Antibody Fv variants against the relaxosome protein MobC

The target was the plasmid mobilization relaxosome protein MobC from Fusobacteriaceae.

Target sequence: MKNLSVRLNEEDYNILEIKSNALGVTKNEFIRRIIRLSVIDNIEDFNTNLKELLLLKRSLSNNINQLAKKGHNVEKFEEVKKELDELWESLNQ

Starting Fv: VH: QVQLVQSGAEVKKPGASVKVSCKASGYTFTSYNIHWVRQAPGQGLEWMGYIYPKDGKTKYNEKFRGKATMTSDTSASTAYMELSSLRSDDTAVYYCARDPFLSNALGYWGQGTTVTVSS VL: DIVMTQSPSTLSASVGDRVTITCKASQDIFFVLAWYQQKPGKAPKLLISDATELESGVPSRFSGSGSGTEFTLTISSLQPDDFATYFCQQDFFRPFTFGQGTKLEIK

Co-folded model of the target and the binder:
Amino acid sequence: MKNLSVRLNEEDYNILEIKSNALGVTKNEFIRRIIRLSVIDNIEDFNTNLKELLLLKRSLSNNINQLAKKGHNVEKFEEVKKELDELWESLNQ
Amino acid sequence: QVQLVQSGAEVKKPGASVKVSCKASGYTFTSYNIHWVRQAPGQGLEWMGYIYPKDGKTKYNEKFRGKATMTSDTSASTAYMELSSLRSDDTAVYYCARDPFLSNALGYWGQGTTVTVSS
Amino acid sequence: DIVMTQSPSTLSASVGDRVTITCKASQDIFFVLAWYQQKPGKAPKLLISDATELESGVPSRFSGSGSGTEFTLTISSLQPDDFATYFCQQDFFRPFTFGQGTKLEIK
Repeated sequence: MKNLSVRLNEEDYNILEIKSNALGVTKNEFIRRIIRLSVIDNIEDFNTNLKELLLLKRSLSNNINQLAKKGHNVEKFEEVKKELDELWESLNQ
Repeated sequence: QVQLVQSGAEVKKPGASVKVSCKASGYTFTSYNIHWVRQAPGQGLEWMGYIYPKDGKTKYNEKFRGKATMTSDTSASTAYMELSSLRSDDTAVYYCARDPFLSNALGYWGQGTTVTVSS
Repeated sequence: DIVMTQSPSTLSASVGDRVTITCKASQDIFFVLAWYQQKPGKAPKLLISDATELESGVPSRFSGSGSGTEFTLTISSLQPDDFATYFCQQDFFRPFTFGQGTKLEIK
């Protein structure tokens, strides 16, 4: 177990106390949980999910465009395009 | 065969406006975005925006918001870009281009329309 | 805006040479990058989409590689028809910005 000393202003200390009490845990345990739920881990999960979405979008694009090259009408896929474009826009805001 | 044919070259005075057309054929016009790209003399390429003719929704590069207005006429399978309040630095070749389905890469290009702004 | 930086600006080479052109993005764009060829007085032509996907009708001597922030276009054996200007473009986030271009000249 390694020790760390941190100075908190009164506002941050009160927030820590309120939230740790609400969870029924010590301030130290609350801090440990926040570290384990860090934004860095969330960013890596987000990037992985975004990469998987990009790969799915590429696969759908390739398949639908192959149908179009063979003379098939792509109008039936316009709702899929609309939904994926809206999802992409929401992820980029 | 996908084809995009643009209107002819334009010479305009500063302060005027110009409307460039892009007539599409060989595909379902409403299913794909039409992008506009400019190239100033001796310069690189700049993406200006696109329109989705199915619903008329537009997305602009903010650099061109207020300068460019993109519209389409689905009955004529034609996209338009209007440039307002022309200045000499608006002199460029303007291209329309179509993306593939579910992609923003520009697979099909018009021949370009030269717009020259001079006094 | 995502800045795309190409290098070199000008490349001199001979028929039969293997050449590479580099494109760097100012942020992670995963694989969402396209390569274009442009000859004087002509519209650009799409060569490669999604960093590595060769467009239909483009000769197999063209290939793309890279992901994240660094990408390369390779021509394995130059042909006379390949002397042109090459642009990369990110099509990840609007505005979909282009690199400044690489002019490939005959040596």

All structures and binding outcomes here were predicted, not measured.

In round 1, H:Pro100Leu/H:Phe101Leu in CDR-H3 made for a worse predicted binder than the starting Fv, which remained the current lead. (H: and L: mark the heavy and light chains, each numbered sequentially; target residues have no prefix.) H:Pro100 had only grazed Asn65, but H:Phe101 had set its ring against Ile64, Val74, Phe77 and Lys81 while its backbone hydrogen-bonded to Ser61 and Asn65. The variant could not be placed reliably, perhaps because leucine filled that pocket less well.

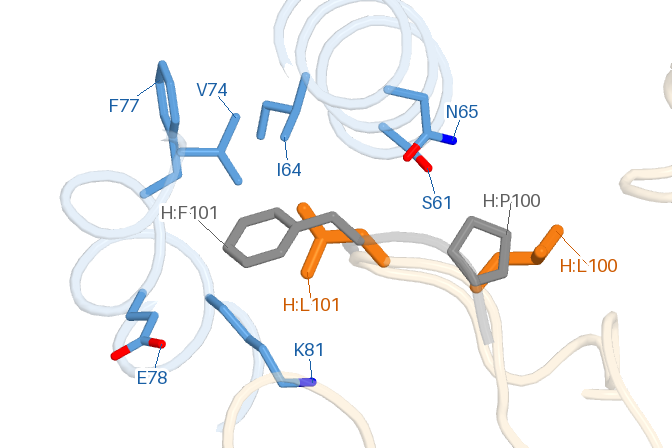
H:Pro100Leu/H:Phe101Leu near Ile64, Asn65 and Phe77, with old side chains gray, new ones orange and target residues blue. Throughout, dashed lines are the polar contacts of just the one model drawn; the text goes by what most predictions agree on, which may be fewer bonds.

H:Thr28Val/L:Phe92Trp yielded a binder predicted to grip less firmly than the current lead. In CDR-H1, valine kept the threonine's contact with Glu75. In CDR-L3, L:Phe92 had held Trp88 through packing and a backbone hydrogen bond, whereas tryptophan lay against Leu50 and Leu54 instead. Leaving Trp88 seemed the likelier cost.

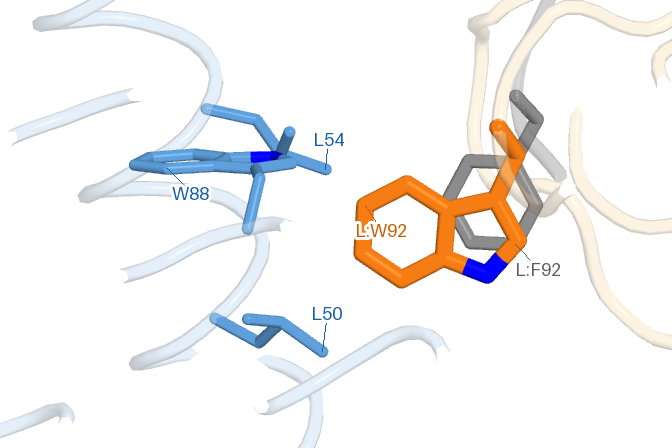
L:Phe92Trp with the target's Leu50, Leu54 and Trp88.

Predicted affinity for the H:Leu102Gly/L:Phe31Trp variant went down. H:Leu102 had nestled among Leu60, Ser61, Lys81 and Leu84, its backbone bonded to Lys57, while L:Phe31 in CDR-L1 had covered Leu54, Leu55 and Arg58. No convincing complex emerged. Glycine may have left a cavity, or tryptophan may have crowded the target helix.

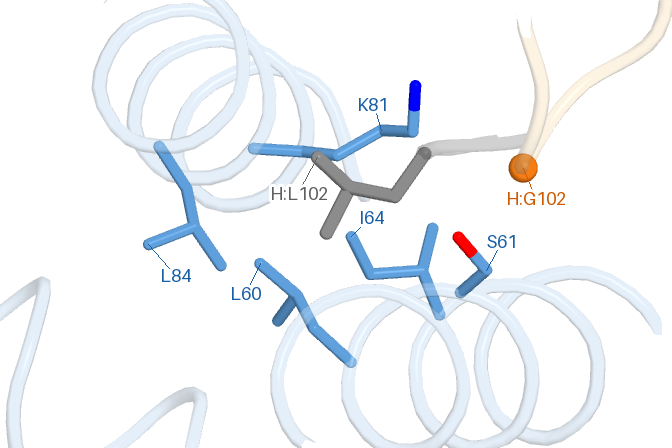
H:Leu102Gly amid Leu60, Ser61, Lys81 and Leu84.

With H:Ser31His/H:Leu102Phe built in, the Fv was modelled as a looser partner. H:Ser31 in CDR-H1 had hydrogen-bonded to Glu78, and neither new side chain could be located with confidence. Together with the glycine result, this suggested that the H:Leu102 site was selective for size, although a second substitution clouded both comparisons.

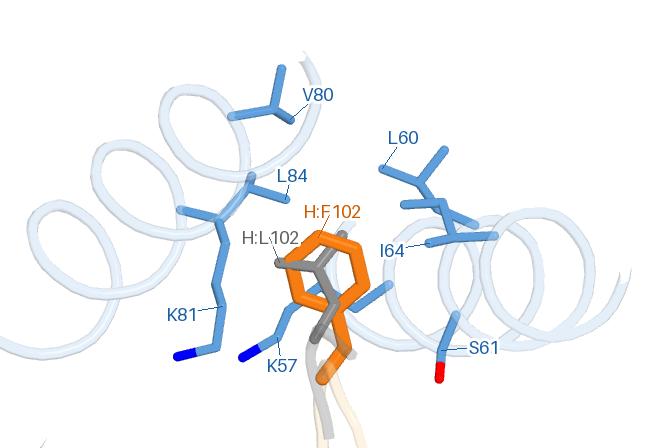
H:Leu102Phe beside Leu60, Ile64, Lys81 and Leu84.

In round 5, H:Phe101Pro/L:Arg94Thr made for a poorer predicted binder, with no dependable binding mode. Proline has neither an aromatic ring for the Phe77 pocket nor a backbone NH, and threonine could not reproduce the salt bridge from L:Arg94 in CDR-L3 to Glu89. Either loss might have sufficed.

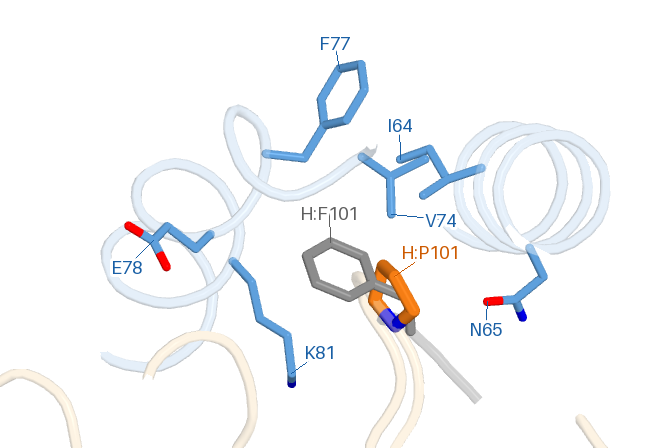
H:Phe101Pro facing Ile64, Val74, Phe77 and Lys81.

H:Asn33Thr/L:Phe30Glu gave an Fv expected to hold the target far less firmly. H:Asn33 had only brushed Lys81, but L:Phe30 in CDR-L1 had rested on Asn47, Leu50, Lys51 and Leu54. The new complex was too uncertain to interpret, though a carboxylate would probably be costly to bury against those leucines.

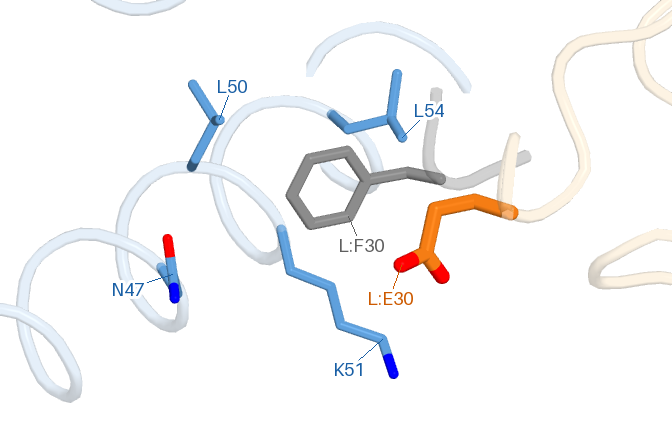
L:Phe30Glu with Asn47, Leu50, Lys51 and Leu54.

Computed affinity for H:Lys57Arg/L:Glu53Thr stayed about the same, and the pair was not kept. H:Lys57 in CDR-H2 had lacked a stable partner, and arginine only just reached Asp85. In CDR-L2, threonine gave up the glutamate's faint contact with Arg58. Both positions appeared peripheral in this design.

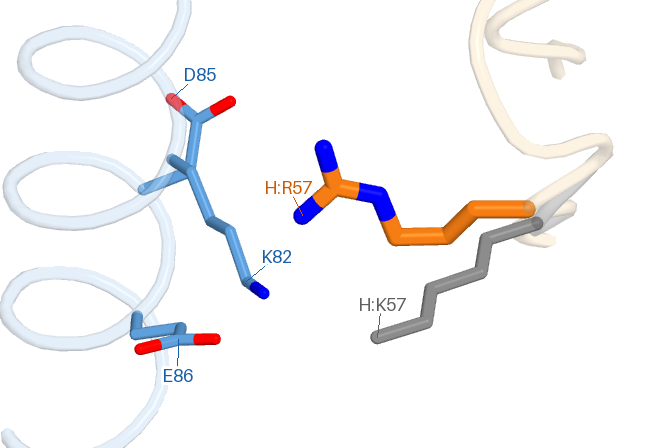
H:Lys57Arg near the target's Lys82, Asp85 and Glu86.

Carrying H:Tyr32Arg/H:Tyr52Phe, the Fv became a far looser partner in the prediction and found no well-defined position on the target. H:Tyr32 in CDR-H1 had leaned on Val74, and H:Tyr52 in CDR-H2 on Lys81. Putting a charge beside valine looked the harsher change, but the hydroxyl lost from H:Tyr52 could also have mattered.

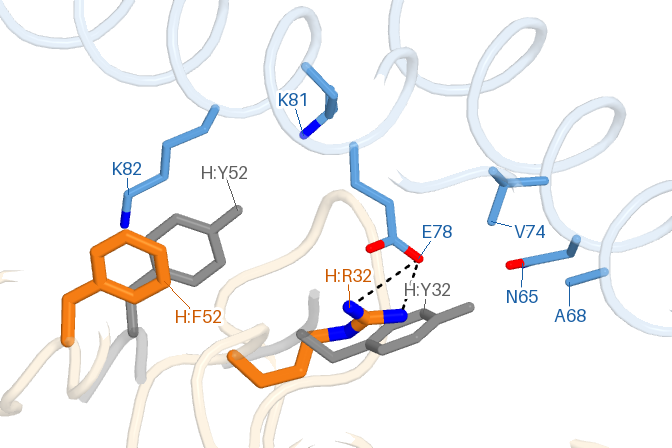
H:Tyr32Arg/H:Tyr52Phe around Val74, Glu78 and Lys81.

In round 9, H:Tyr52Glu/H:Lys57His made for a weaker binder in the model. Glutamate might have paired with Lys81, yet it formed no lasting contact, and the histidine was as unengaged as the lysine before it. H:Tyr32 also came off Val74. Lys81 seemed better served here by a ring along its side chain than by an opposite charge.

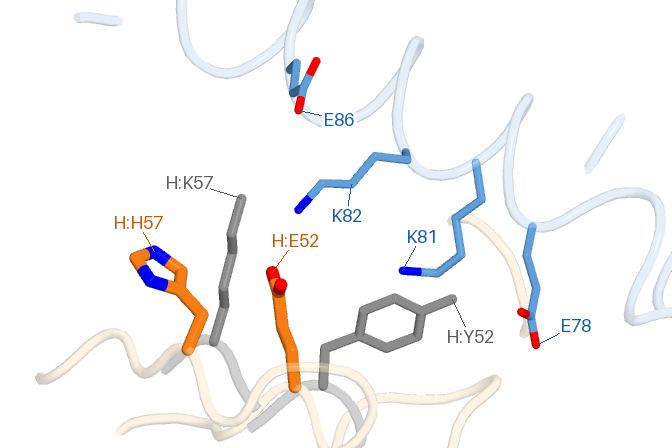
H:Tyr52Glu/H:Lys57His with Glu78, Lys81, Lys82 and Glu86.

L:Phe92Pro/L:Phe93Met yielded a binder predicted to grip about as firmly as the current lead, which stayed in place. Proline preserved both the packing and the backbone hydrogen bond to Trp88. Methionine also stayed on Trp88, though it lost the contact L:Phe93 had made with Asn92. Apparently neither position needed to be aromatic.

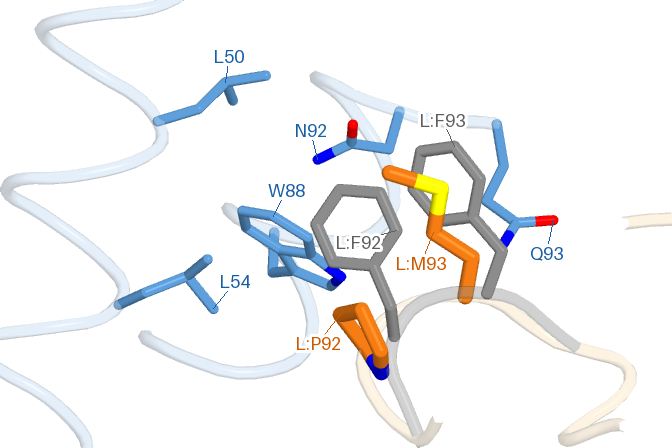
L:Phe92Pro/L:Phe93Met beside Trp88 and Asn92.

Predicted affinity for H:Ser103Lys/L:Thr52Asp went up, and this variant became the current lead. H:Ser103 in CDR-H3 had merely skimmed Lys57 and Ser61, whereas the longer lysine lay against Ser61 and hydrogen-bonded to Asn62. In CDR-L2, aspartate replaced an idle threonine and formed a salt bridge with Arg58, while neighbouring L:Glu53 gained a hydrogen bond to Asn62. This polar network plausibly explained the gain, though the credit could not be divided.

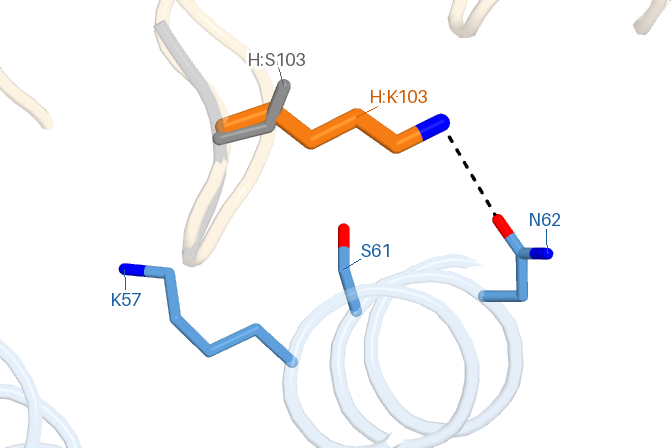
H:Ser103Lys with the target's Lys57, Ser61 and Asn62.

With H:Pro100Leu/H:Phe101Tyr added, the Fv was predicted to be a tighter partner, and both substitutions were carried forward. Leucine, like proline, hardly met Asn65. Tyrosine retained the phenylalanine's contacts and added a hydrogen bond to the Phe77 backbone. Elsewhere L:Ser56 settled against Lys69, while H:Ser31 lost its bond to Glu78 and L:Phe92 a contact with Leu54. Round 1 had also included H:Pro100Leu, so the contrast pointed to the value of a ring at H:101, albeit on a different background.

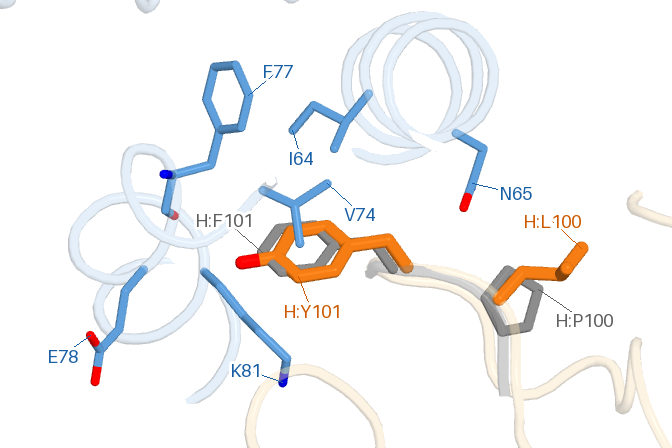
H:Pro100Leu/H:Phe101Tyr near Asn65, Val74 and Phe77.

In round 13, L:Phe92Leu/L:Phe93Trp left predicted binding essentially unchanged and was not adopted. Leucine kept Trp88 and added Leu54, while tryptophan reached Leu50 and Trp88 as well as the existing partner, Asn92. The contacts did not explain why broader packing brought no benefit.

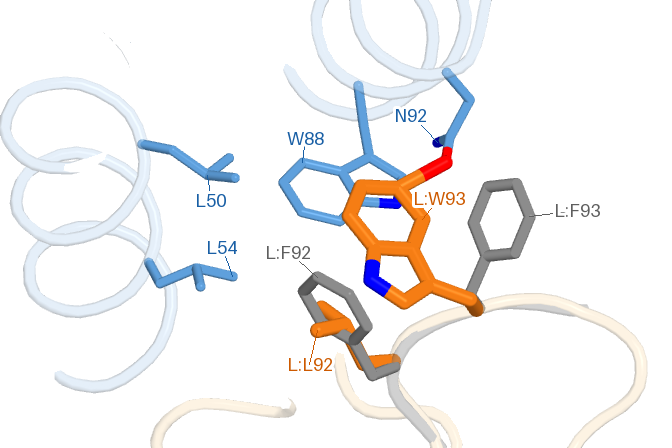
L:Phe92Leu/L:Phe93Trp among Leu50, Leu54, Trp88 and Asn92.

H:Tyr101Ile/L:Phe31Ile produced a far weaker computed grip than the current lead's, with no trustworthy bound arrangement. The substitutions removed the rings from the Phe77 pocket and from the surface formed by Leu54, Leu55 and Arg58. Isoleucine is hydrophobic but branched, so shape probably mattered at one site or both.

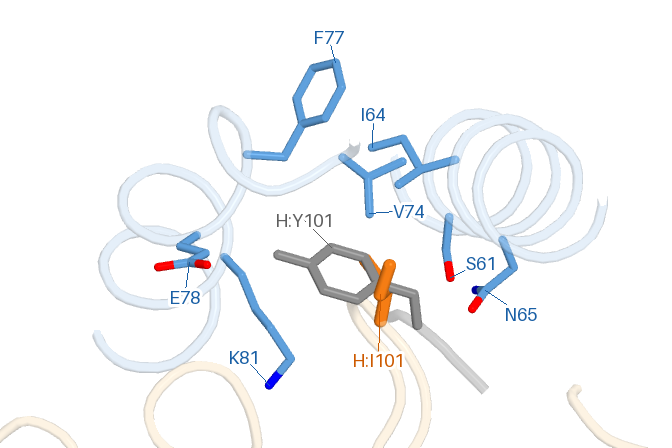
H:Tyr101Ile facing Ile64, Val74, Phe77 and Lys81.

Modelled affinity for H:Lys54Asn/H:Lys59His stayed about level, leaving the current lead as it was. In CDR-H2, asparagine exchanged the packing and salt bridge between H:Lys54 and Glu78 for a hydrogen bond, and histidine dropped a marginal contact with Glu89. A neutral polar partner seemed adequate for Glu78.

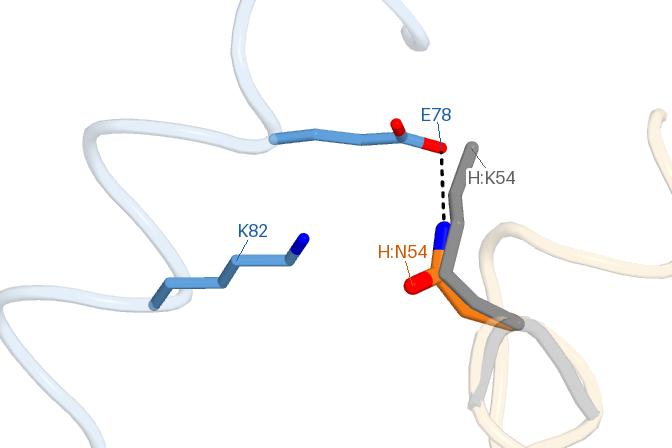
H:Lys54Asn beside Glu78 and Lys82.

Given H:Tyr101Gly/L:Glu53Asn, the Fv was expected to be a far looser partner, and its placement became uncertain. Glycine removed the ring that had filled the Phe77 pocket. L:Glu53 had by now been packing and pairing its charge with Arg58 as well as bonding to Asn62, so neutralizing it may have cost more than in round 7.

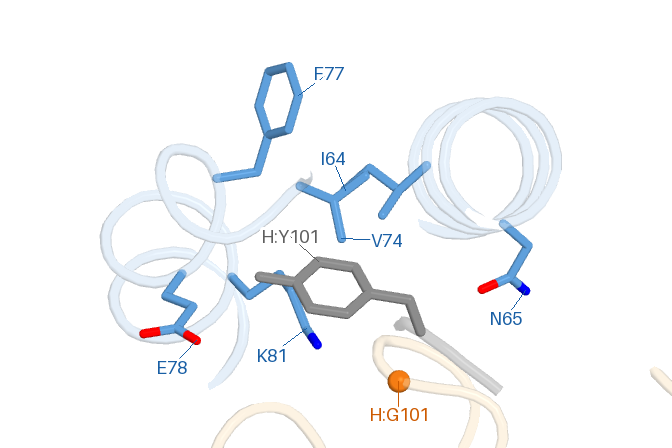
H:Tyr101Gly with Ile64, Asn65, Val74 and Phe77.

In round 17, H:Tyr52Arg/H:Lys54Ser made for a worse predicted binder. Arginine abandoned the tyrosine's contact with Lys81 and scarcely reached Asp85, while serine let go of Glu78. H:Leu102 regained its backbone bond to Lys57 and L:Phe92 its contact with Leu54, but these apparently could not offset the disengagement of CDR-H2.

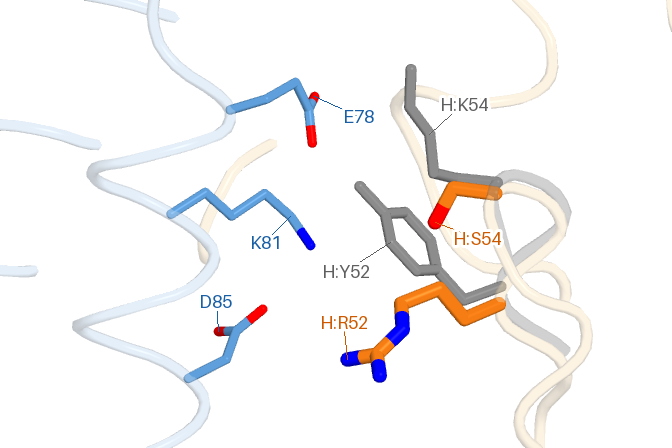
H:Tyr52Arg/H:Lys54Ser near Glu78, Lys81 and Asp85.

H:Gly107Asp/L:Phe92Leu yielded a binder predicted to grip more firmly, and it became the current lead. Leucine spanned Leu54 and Trp88, where phenylalanine had met only Trp88. H:Leu100 closed onto Asn65 and L:Phe93 onto Trp88, although the H:Tyr101 bond to the Phe77 backbone and the L:Ser56 contact with Lys69 disappeared. Neither glycine nor aspartate at H:107 in CDR-H3 engaged the target steadily. Since L:Phe92Leu had brought no gain alongside L:Phe93Trp, the aspartate may have helped indirectly through loop shape, but no variant isolated it.

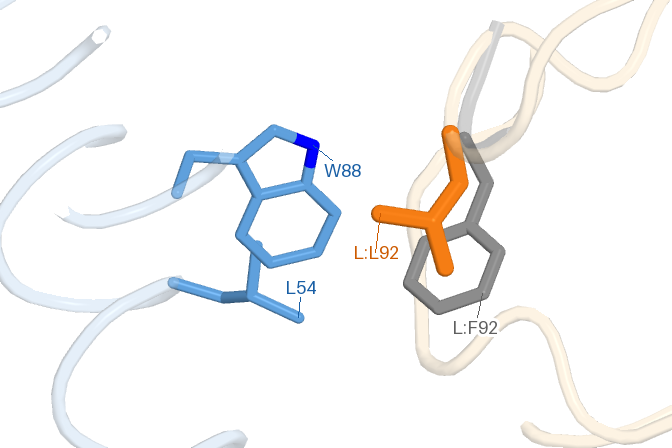
L:Phe92Leu with Leu54 and Trp88.

That variant was the best overall, combining H:Pro100Leu/H:Phe101Tyr/H:Ser103Lys/H:Gly107Asp with L:Thr52Asp/L:Phe92Leu. It was predicted to bind far better than the starting Fv, and its interface was modelled with moderate confidence.

Final Fv: VH: QVQLVQSGAEVKKPGASVKVSCKASGYTFTSYNIHWVRQAPGQGLEWMGYIYPKDGKTKYNEKFRGKATMTSDTSASTAYMELSSLRSDDTAVYYCARDLYLKNALDYWGQGTTVTVSS VL: DIVMTQSPSTLSASVGDRVTITCKASQDIFFVLAWYQQKPGKAPKLLISDADELESGVPSRFSGSGSGTEFTLTISSLQPDDFATYFCQQDLFRPFTFGQGTKLEIK

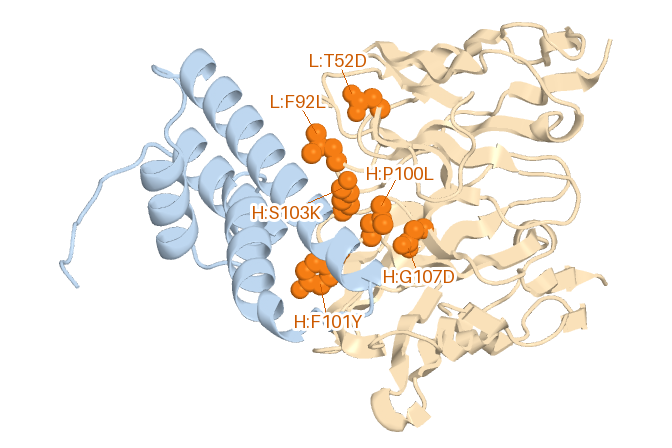
The whole final complex, with the target pale blue, the binder pale orange and side chains that differ from the start as orange spheres.

Taken together, the predictions favored a binder that anchored CDR-H3 on the target's helices, with an aromatic ring at H:101 against Ile64, Val74, Phe77 and Lys81, and leucine at H:102 against Leu60 and Leu84. Around that core they favored phenylalanines at L:30 and L:31 on the Leu54 surface, and tyrosines at H:32 and H:52 on Val74 and Lys81. The preferred polar partners were acidic CDR-L2 residues around Arg58, lysine at H:103 for Asn62, and lysine or asparagine at H:54 for Glu78, with L:Arg94 retained opposite Glu89. L:92 and L:93 accepted several nonpolar side chains as long as contact with Trp88 survived.

Because substitutions came in pairs, each preference remained an inference. On that footing, the predictions argued against a nonaromatic residue at H:101, a much smaller or bulkier one at H:102, tryptophan at L:92, tryptophan or isoleucine at L:31, and a charge in place of the rings at L:30, H:32 or H:52.